Nanobody design against an XRE family transcriptional regulator from Paenibacillus

The target is this XRE family transcriptional regulator sequence: MFTERLTKLRLSKSLTHQDMADKLGMTRQGYGYYESGKRTVDSETLAALADILEVDTDYLLGRTSQPKSLQDETGIAFYGGPDQYSQDEIEVMEAALKAYREQKKKLLR

The starting nanobody, numbered sequentially like the target, is: QVQLVESGGGLVQTGDSLRLSCAASGRTSDLAVMGWFRQAPGKERELVAAISLRSGRTYYADFAKGRFTISRDNAKNMLYLRMSSLKPEDTAVYYCAASLRYLIHTTPEAYDYWGQGTQVTVSS

Here is the predicted structure of the unmutated complex.
Amino acid sequence: MFTERLTKLRLSKSLTHQDMADKLGMTRQGYGYYESGKRTVDSETLAALADILEVDTDYLLGRTSQPKSLQDETGIAFYGGPDQYSQDEIEVMEAALKAYREQKKKLLR
Amino acid sequence: QVQLVESGGGLVQTGDSLRLSCAASGRTSDLAVMGWFRQAPGKERELVAAISLRSGRTYYADFAKGRFTISRDNAKNMLYLRMSSLKPEDTAVYYCAASLRYLIHTTPEAYDYWGQGTQVTVSS
């Protein structure tokens, strides 16, 4: 959930809506619409938010449970977070993902 | 307070390459974006390229794509612009600029700190 993660990250850094707005160069109300879900984030604003909050954009979009990528070690990000699954299930999902990526590379050649 | 000091300008020939440098000093920890602007005689100052200091995400004006490369060295507080395949129309004063704002803006008004400028002249 983008809005839930955005709010939690902002609060974890003790930043107000006004602080975020100032860092982005927009009004406090304009920023607030992102947290309430009334305004859809564009790619440039998403990148700026990730920079302010010191996380990867994939985390803000809910594509991983890790605030920063573990790709340097494994090259795999868990959708929905790994704490929802047993270790055996994680290993199966990693194997399946690796197989899918290999098949995808062959199709894109 | 932040001070920006450009270097590396000069007179070159069409087709040459040139690297501009900008040293940032002072309270640099709050800077979010740095960039290069240029101003030719009788024209408005225009953004050439910008870079997010944390992530390294870049922006290039259309005239700069494929010819210019912006980069930074955060440990040394340095910003660079490598310009290749220079043309007479690239002749301008080049300014280093820095912003406290995390969005990359193309307007000069969004930039909080400026260098003195360095002249680049490209002869035919």
């Amino acid at each position: 959930m983008f809005t839930e993660r955005l709010t939690k990250l902002r609060l974890s850094k003790s930043l107000t809506h006004q602080d975020m707005a100032d860092k982005l160069g927009m009004t406090r109300q304009g920023y607030g619409y992102y947290e309430s879900g009334k305004r859809t984030v564009d790619s440039e604003t998403l990148a700026a938010l990730a920079d302010i909050l010191e996380v990867d954009t994939d985390y803000l979009l809910g594509r991983t449970s890790q605030p920063k990528s573990l790709q340097d070690e494994t090259g795999i990000a868990f959708y929905g977070g790994p704490d929802q699954y047993s270790q055996d299930e994680i290993e199966v999902m990693e194997a399946a993902l690796k197989a899918y990526r290999e098949q995808k590379k062959k199709l894109l050649r | 307070q932040v001070q920006l000091v450009e270097s590396g300008g000069g007179l070159v020939q069409t087709g040459d390459s040139l690297r501009l440098s900008c040293a940032a000093s002072g309270r640099t920890s709050d800077l979010a974006v740095m960039g290069w602007f240029r101003q030719a005689p009788g024209k408005e100052r225009e953004l050439v390229a910008a870079i997010s200091l944390r992530s390294g995400r870049t922006y290039y004006a259309d005239f700069a794509k494929g010819r210019f490369t912006i980069s930074r060295d955060n440990a040394k507080n340095m910003l660079y612009l490598r310009m290749s395949s220079l043309k007479p129309e690239d002749t301008a004063v080049y300014y280093c600029a820095a912003s406290l704002r995390y969005l990359i803006h193309t307007t000069p008004e969004a930039y909080d700190y400026w260098g003195q400028g360095t002249q680049v002249t490209v002869s035919s």

All structures and binding effects described here are computed predictions, not measurements.

The first candidate makes the change Y102I in the nanobody's CDR3. Y102 lies against the target's K23, A48, D51 and I52, and its backbone forms a hydrogen bond with that of K23. The candidate ranks lower than the starting design, which remains the incumbent. No reliable pose emerges, so we cannot say what isoleucine touches. It could in principle keep the backbone bond, but a short, branched side chain probably cannot cover the surface that the ring spans.

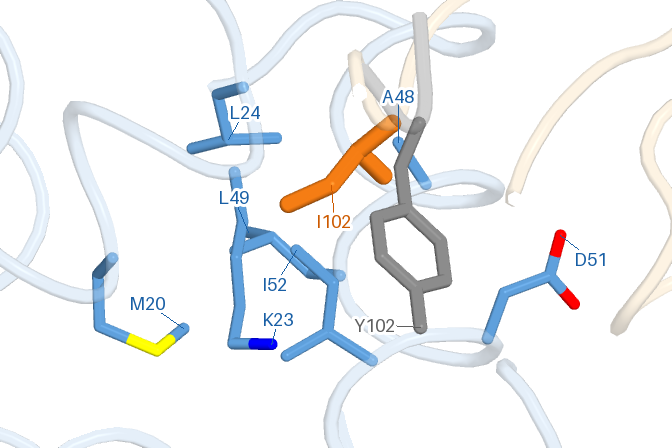
Y102I overlaid on the earlier pose near target K23, A48, D51 and I52, with the old side chain gray, the new one orange and target residues blue. The close-ups each come from a single predicted structure, whose polar contacts are dashed; the description keeps to bonds found in a majority of the models.

Next come S55H in CDR2 and Y102W and L103M in CDR3. S55 hydrogen-bonds to the target's D51, Y102 sits on the patch just described, and L103 rests on the target's L24, E44, T45 and A48. This combination scores below the incumbent, and its placement on the target is uncertain. Histidine and tryptophan both add bulk near D51, so crowding is plausible, but no single change can be blamed.

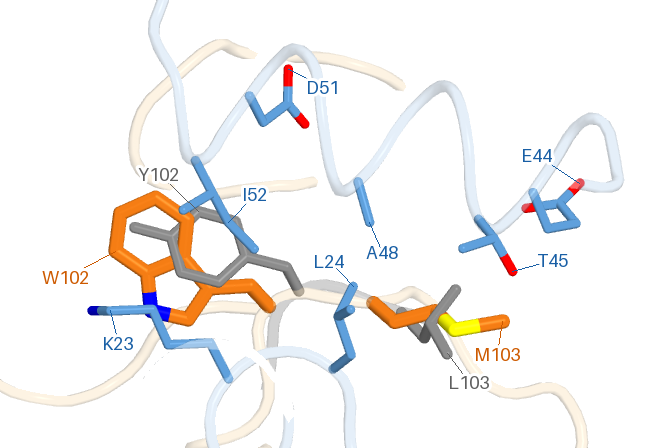
Y102W and L103M with target K23, L24, E44, T45, A48, D51 and I52.

The third candidate pairs R54K in CDR2 with T107S in CDR3. R54 lies against the target's D51 and E54, making a salt bridge to the first and a hydrogen bond to the backbone of the second, but it also comes near the like charge of the target's K68. T107 has no persistent contact. The pair is predicted to stabilize the complex and becomes the incumbent. K54 still touches D51, but its salt bridge is with the target's E54, and the close approach to K68 is gone. S107 makes no lasting contact either, while the backbone of the nanobody's I104 gains a hydrogen bond to target E44. Relief of charge repulsion and the extra bond could both help, though the two changes cannot be credited separately.

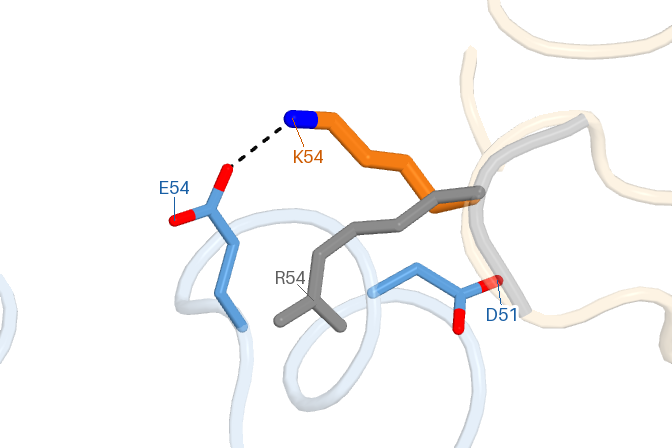
R54K beside target D51 and E54, with the old binder overlaid on the new pose.

On that background, L103V shortens the CDR3 leucine that touches the target's L24, E44, T45 and A48. The candidate ranks higher, and V103 is carried forward. Valine keeps L24, E44 and A48 and gives up T45. Losing a contact does not itself explain a gain; perhaps the more compact side chain lets the loop settle more comfortably against the helices.

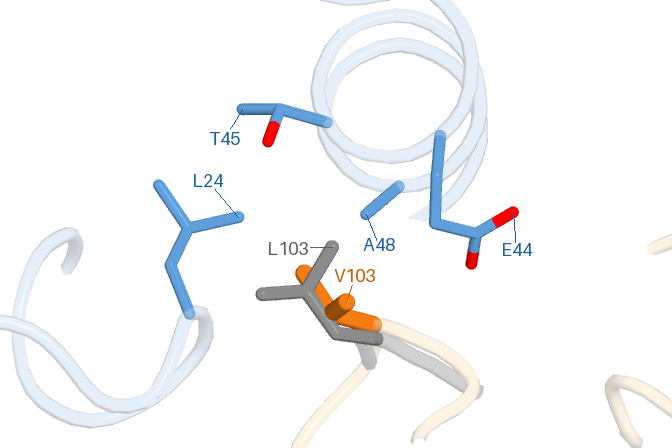
L103V with target L24, E44, T45 and A48.

Y102M replaces the ring lying across the target's K23, A48, D51 and I52 with a flexible, sulfur-containing chain. Affinity is expected to fall sharply relative to the incumbent, and the model cannot place this nanobody with confidence. Taken with the isoleucine result, this suggests that hydrophobicity alone is not enough here. The broad, rigid face of tyrosine, and possibly its hydroxyl, seems to matter.

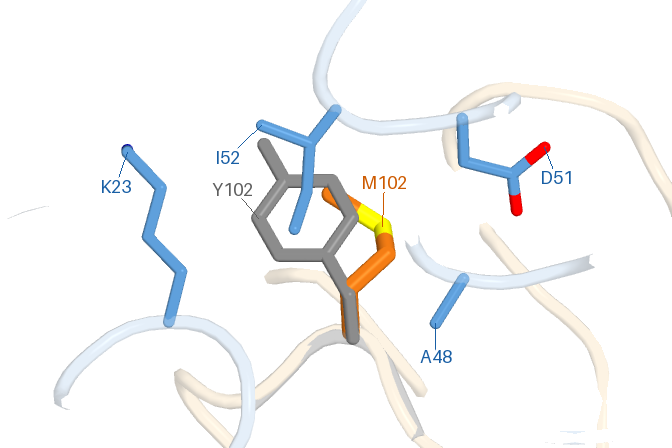
Y102M with target K23, A48, D51 and I52.

The following candidate puts two acids into CDR2, S52E and R57E. The nanobody's S52 hydrogen-bonds to target D51. R57, which at the start only rested on the target's A47, also forms salt bridges with E44 and D51 in the incumbent. The candidate scores far below the incumbent and has no dependable pose. The likely reason is electrostatic, since two partners of the target's carboxylates have become carboxylates themselves.

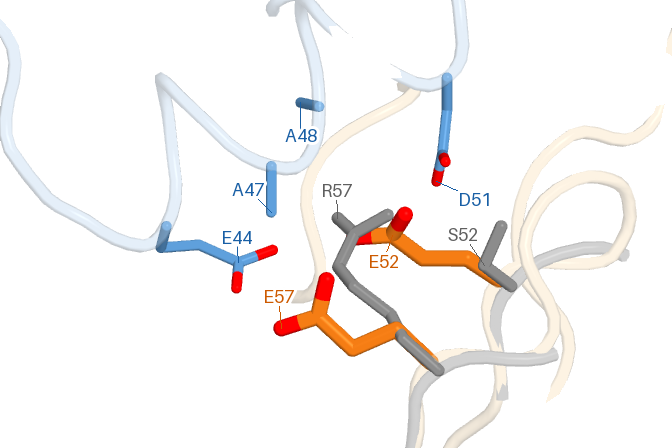
R57E and S52E overlaid on the earlier pose, with target E44, A47, A48 and D51.

Y102M then appears together with I104V. The tyrosine covers its usual patch between target K23 and I52, and neighbouring I104 bonds to target E44 through its backbone. The pair is predicted to destabilize the complex strongly, leaving the binding geometry unresolved. Y102M alone already carries a large penalty, so we learn little about valine at 104 except that it does not rescue the methionine.

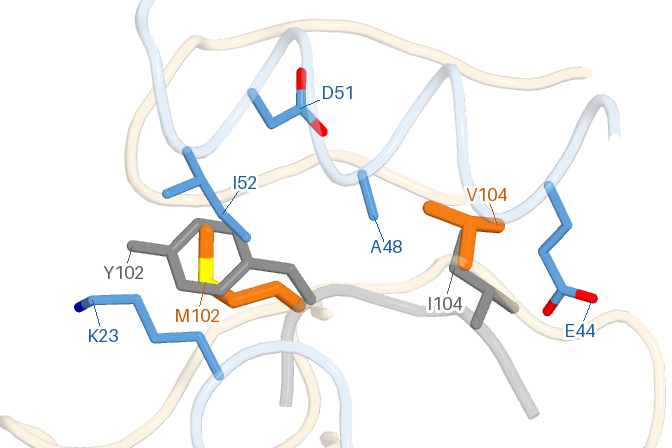
Y102M and I104V with target K23, E44, A48, D51 and I52.

Back in CDR2, S55Y and R57K alter the serine that bonds to target D51 and the arginine that links target E44 and D51 over A47. This candidate ranks much lower than the incumbent, with no convincing pose. Lysine keeps the charge, but its single amino group may bridge two acids less well than a broad guanidinium. Tyrosine may equally be too large for the serine's place, and either could account for the result.

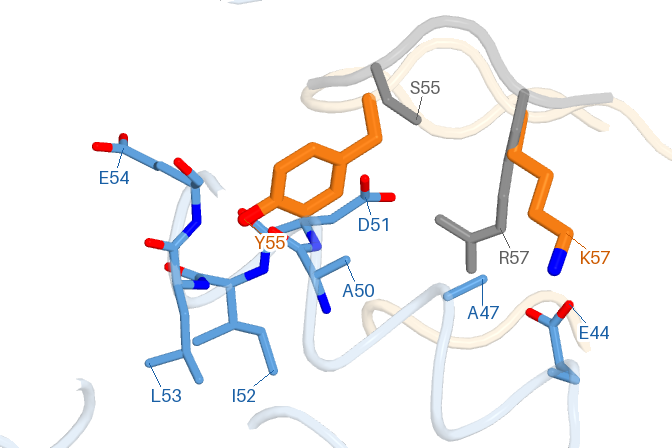
S55Y and R57K overlaid on the earlier pose, with target residues including E44, A47, D51 and E54.

K54N, R57H and R101D change three basic nanobody residues at once. K54 touches target D51 and pairs with target E54, R57 pairs with E44 and D51, and R101 in CDR3 rests against the target's loop residue G25. A large reduction in affinity is expected, and no trustworthy pose is found. Removing this much positive charge and adding an acid probably suits the acidic site poorly, although the individual contributions remain unknown.

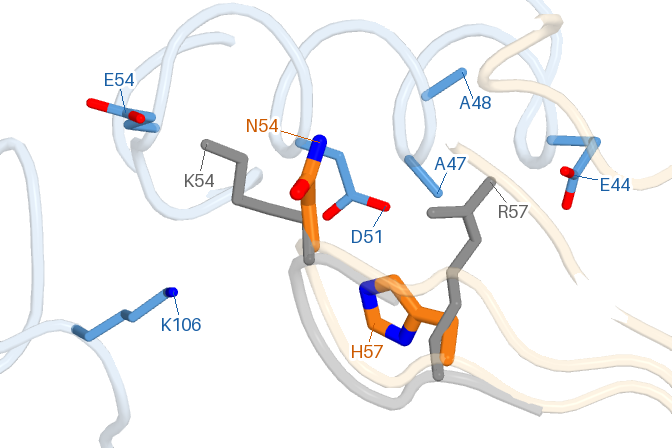
R57H and K54N overlaid on the earlier pose, with target residues including E44, D51 and E54.

Another triple, S52G, R57Y and Y102K, involves three residues that all meet target D51: the serine by a hydrogen bond, the arginine by a salt bridge and the tyrosine by packing. It scores far below the incumbent and cannot be positioned reliably. A positive charge and an aromatic ring are both still present, but they have traded places, which suggests that their location matters. Losing the serine hydroxyl may add to the cost.

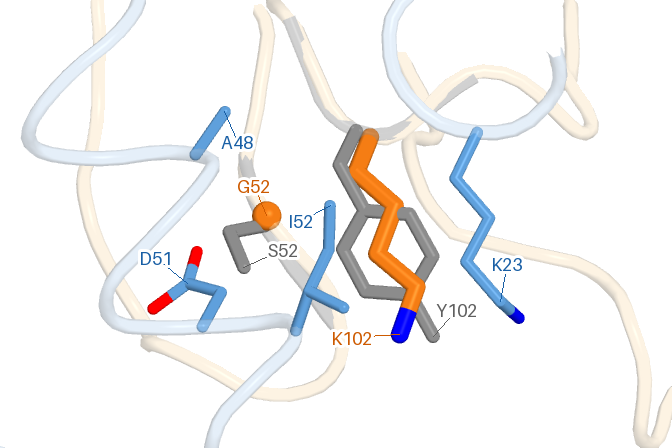
Y102K and S52G overlaid on the earlier pose, with target K23, A48, D51 and I52.

H105W enlarges a CDR3 residue that only grazes the target's L24. The change is predicted to destabilize the complex considerably, and the incumbent stands. Tryptophan likewise just brushes L24, so the contacts do not explain the loss. An effect on the shape of the loop is conceivable.

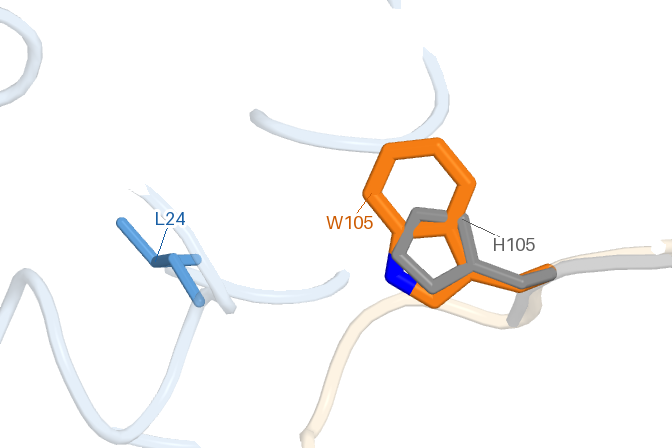
H105W beside target L24.

The next candidate combines S52N with I104R. S52 bonds to target D51, and the backbone of I104 to target E44. Its rank is far lower than the incumbent's, and the pose is uncertain. Asparagine can donate a hydrogen bond but may be too long for the serine's geometry, while arginine might disturb CDR3. Adding a positive charge near E44 is, at least in this pairing, not enough.

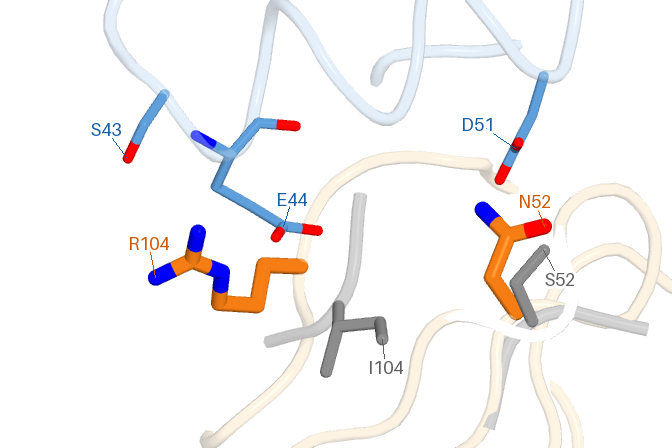
I104R and S52N overlaid on the earlier pose, with target S43, E44 and D51.

R57G, on its own, removes the CDR2 side chain that rests on target A47 and forms salt bridges with E44 and D51. This is expected to reduce affinity greatly, and no well-defined pose remains. Here the effect belongs to position 57 alone. Loss of both salt bridges is the natural interpretation, though glycine may also loosen the backbone, and it fits the poor showing of the earlier candidates that replace this arginine.

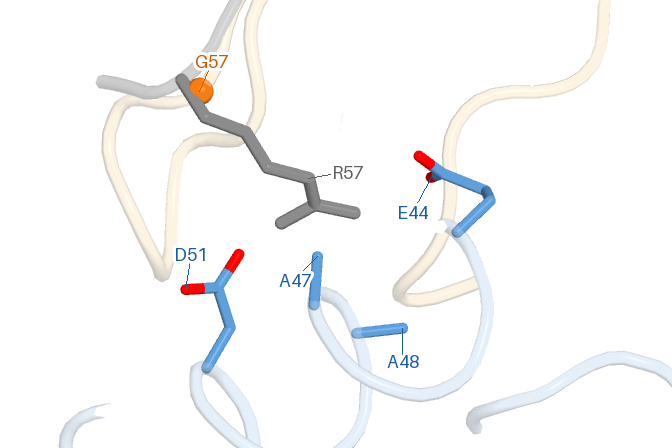
R57G overlaid on the earlier pose, with target E44, A47, A48 and D51.

S52G returns alongside Y102N, changing a hydrogen-bond partner of target D51 and the ring that covers K23, A48, D51 and I52. The candidate comes in far below the incumbent, again without a credible placement. A small amide is unlikely to reproduce the ring's packing, in keeping with the other replacements at 102, but the share due to glycine cannot be separated.

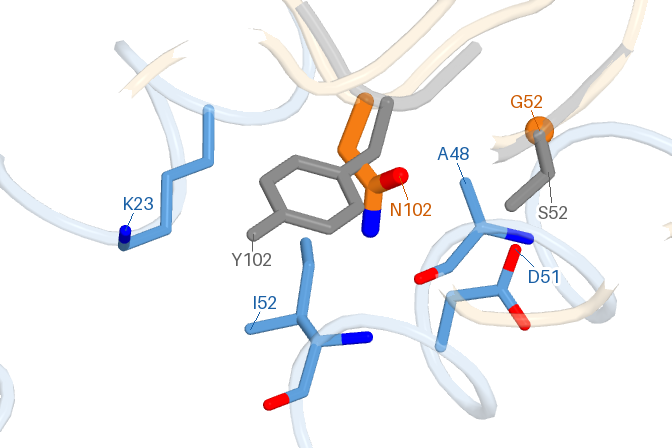
Y102N and S52G overlaid on the earlier pose, with target K23, A48, D51 and I52.

S55Y, R57F and L100N come next. S55 bonds to target D51, R57 bridges E44 and D51, and L100 in CDR3 makes only glancing contact with target K23. Together they are predicted to destabilize the complex severely, and the model settles on no clear pose. Phenylalanine cannot form salt bridges, so the loss of R57 may be sufficient explanation. The effects of the other two changes stay hidden.

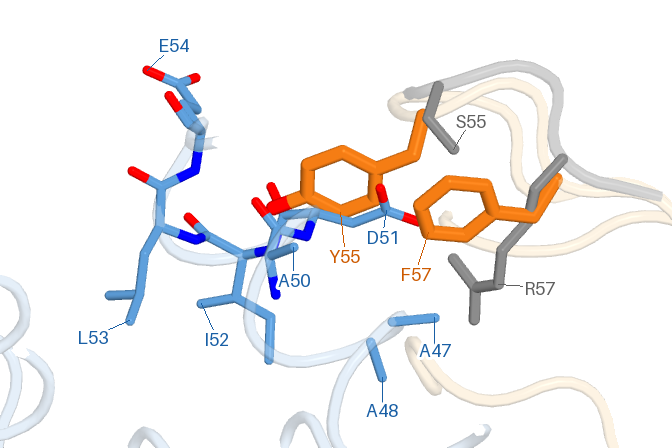
R57F and S55Y overlaid on the earlier pose, with target residues including A47, A50, D51 and E54.

V103K, I104L and A110S all fall in CDR3. V103 touches the target's L24, E44 and A48, I104 has its backbone bond to E44, and A110 has no persistent contact. This candidate scores above the incumbent and replaces it. K103 gives up L24 and A48, lies along E44 and T45, and hydrogen-bonds to T45. L104 keeps the backbone bond, S110 makes no lasting contact, and the nanobody's K54 loses its salt bridge to target E54. Lysine plausibly suits this spot because its aliphatic stem can pack while its tip finds a polar partner in acidic surroundings, but none of the three changes is tested alone.

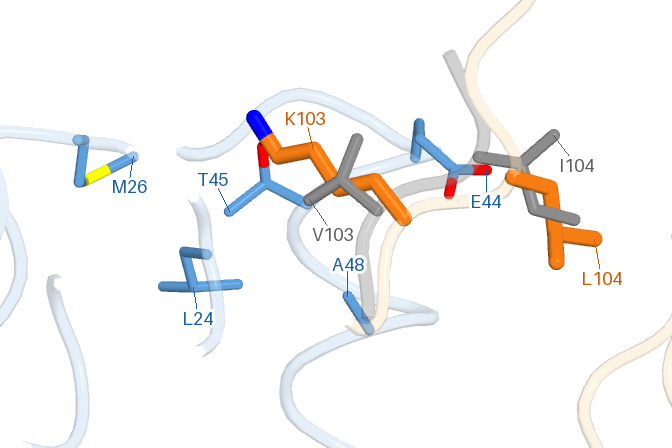
V103K and I104L with target L24, M26, E44, T45 and A48.

That candidate is the best of the run. It differs from the start by R54K, L103K, I104L, T107S and A110S and ranks far higher, although its predicted interface is only moderately confident.

Its sequence is: QVQLVESGGGLVQTGDSLRLSCAASGRTSDLAVMGWFRQAPGKERELVAAISLKSGRTYYADFAKGRFTISRDNAKNMLYLRMSSLKPEDTAVYYCAASLRYKLHTSPESYDYWGQGTQVTVSS

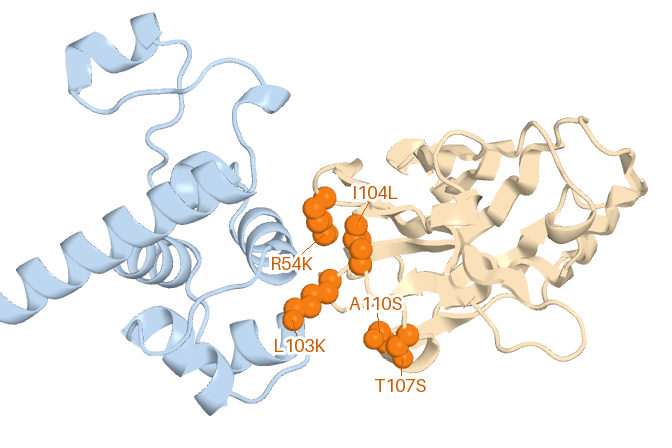
The final complex, with the target pale blue, the binder pale orange and side chains that differ from the start as orange spheres.

For this target, the predictions favor a binder that supplies partners for the acidic residues E44 and D51 and covers the neighbouring patch at K23, A48 and I52. On the nanobody, that means arginine at 57 to bridge the two acids and tyrosine at 102 to cover the patch, with its backbone bonded to target K23. These two have the clearest support from single changes. Small hydroxyl side chains at 52 and 55 bond to target D51 and appear worth keeping, though they are only ever changed in combination.

There is more freedom at nanobody position 103, where compact valine is favored over leucine, and a lysine reaching target T45 features in the best design. Position 104 contributes a backbone bond to target E44 with either isoleucine or leucine. R101 keeps its contact with target G25, while the salt bridge from position 54 appears dispensable. The predictions argue against adding acids to CDR2 opposite E44 and D51, replacing R57 or Y102, or putting tryptophan at 105, and more tentatively against larger side chains at 52 and 55.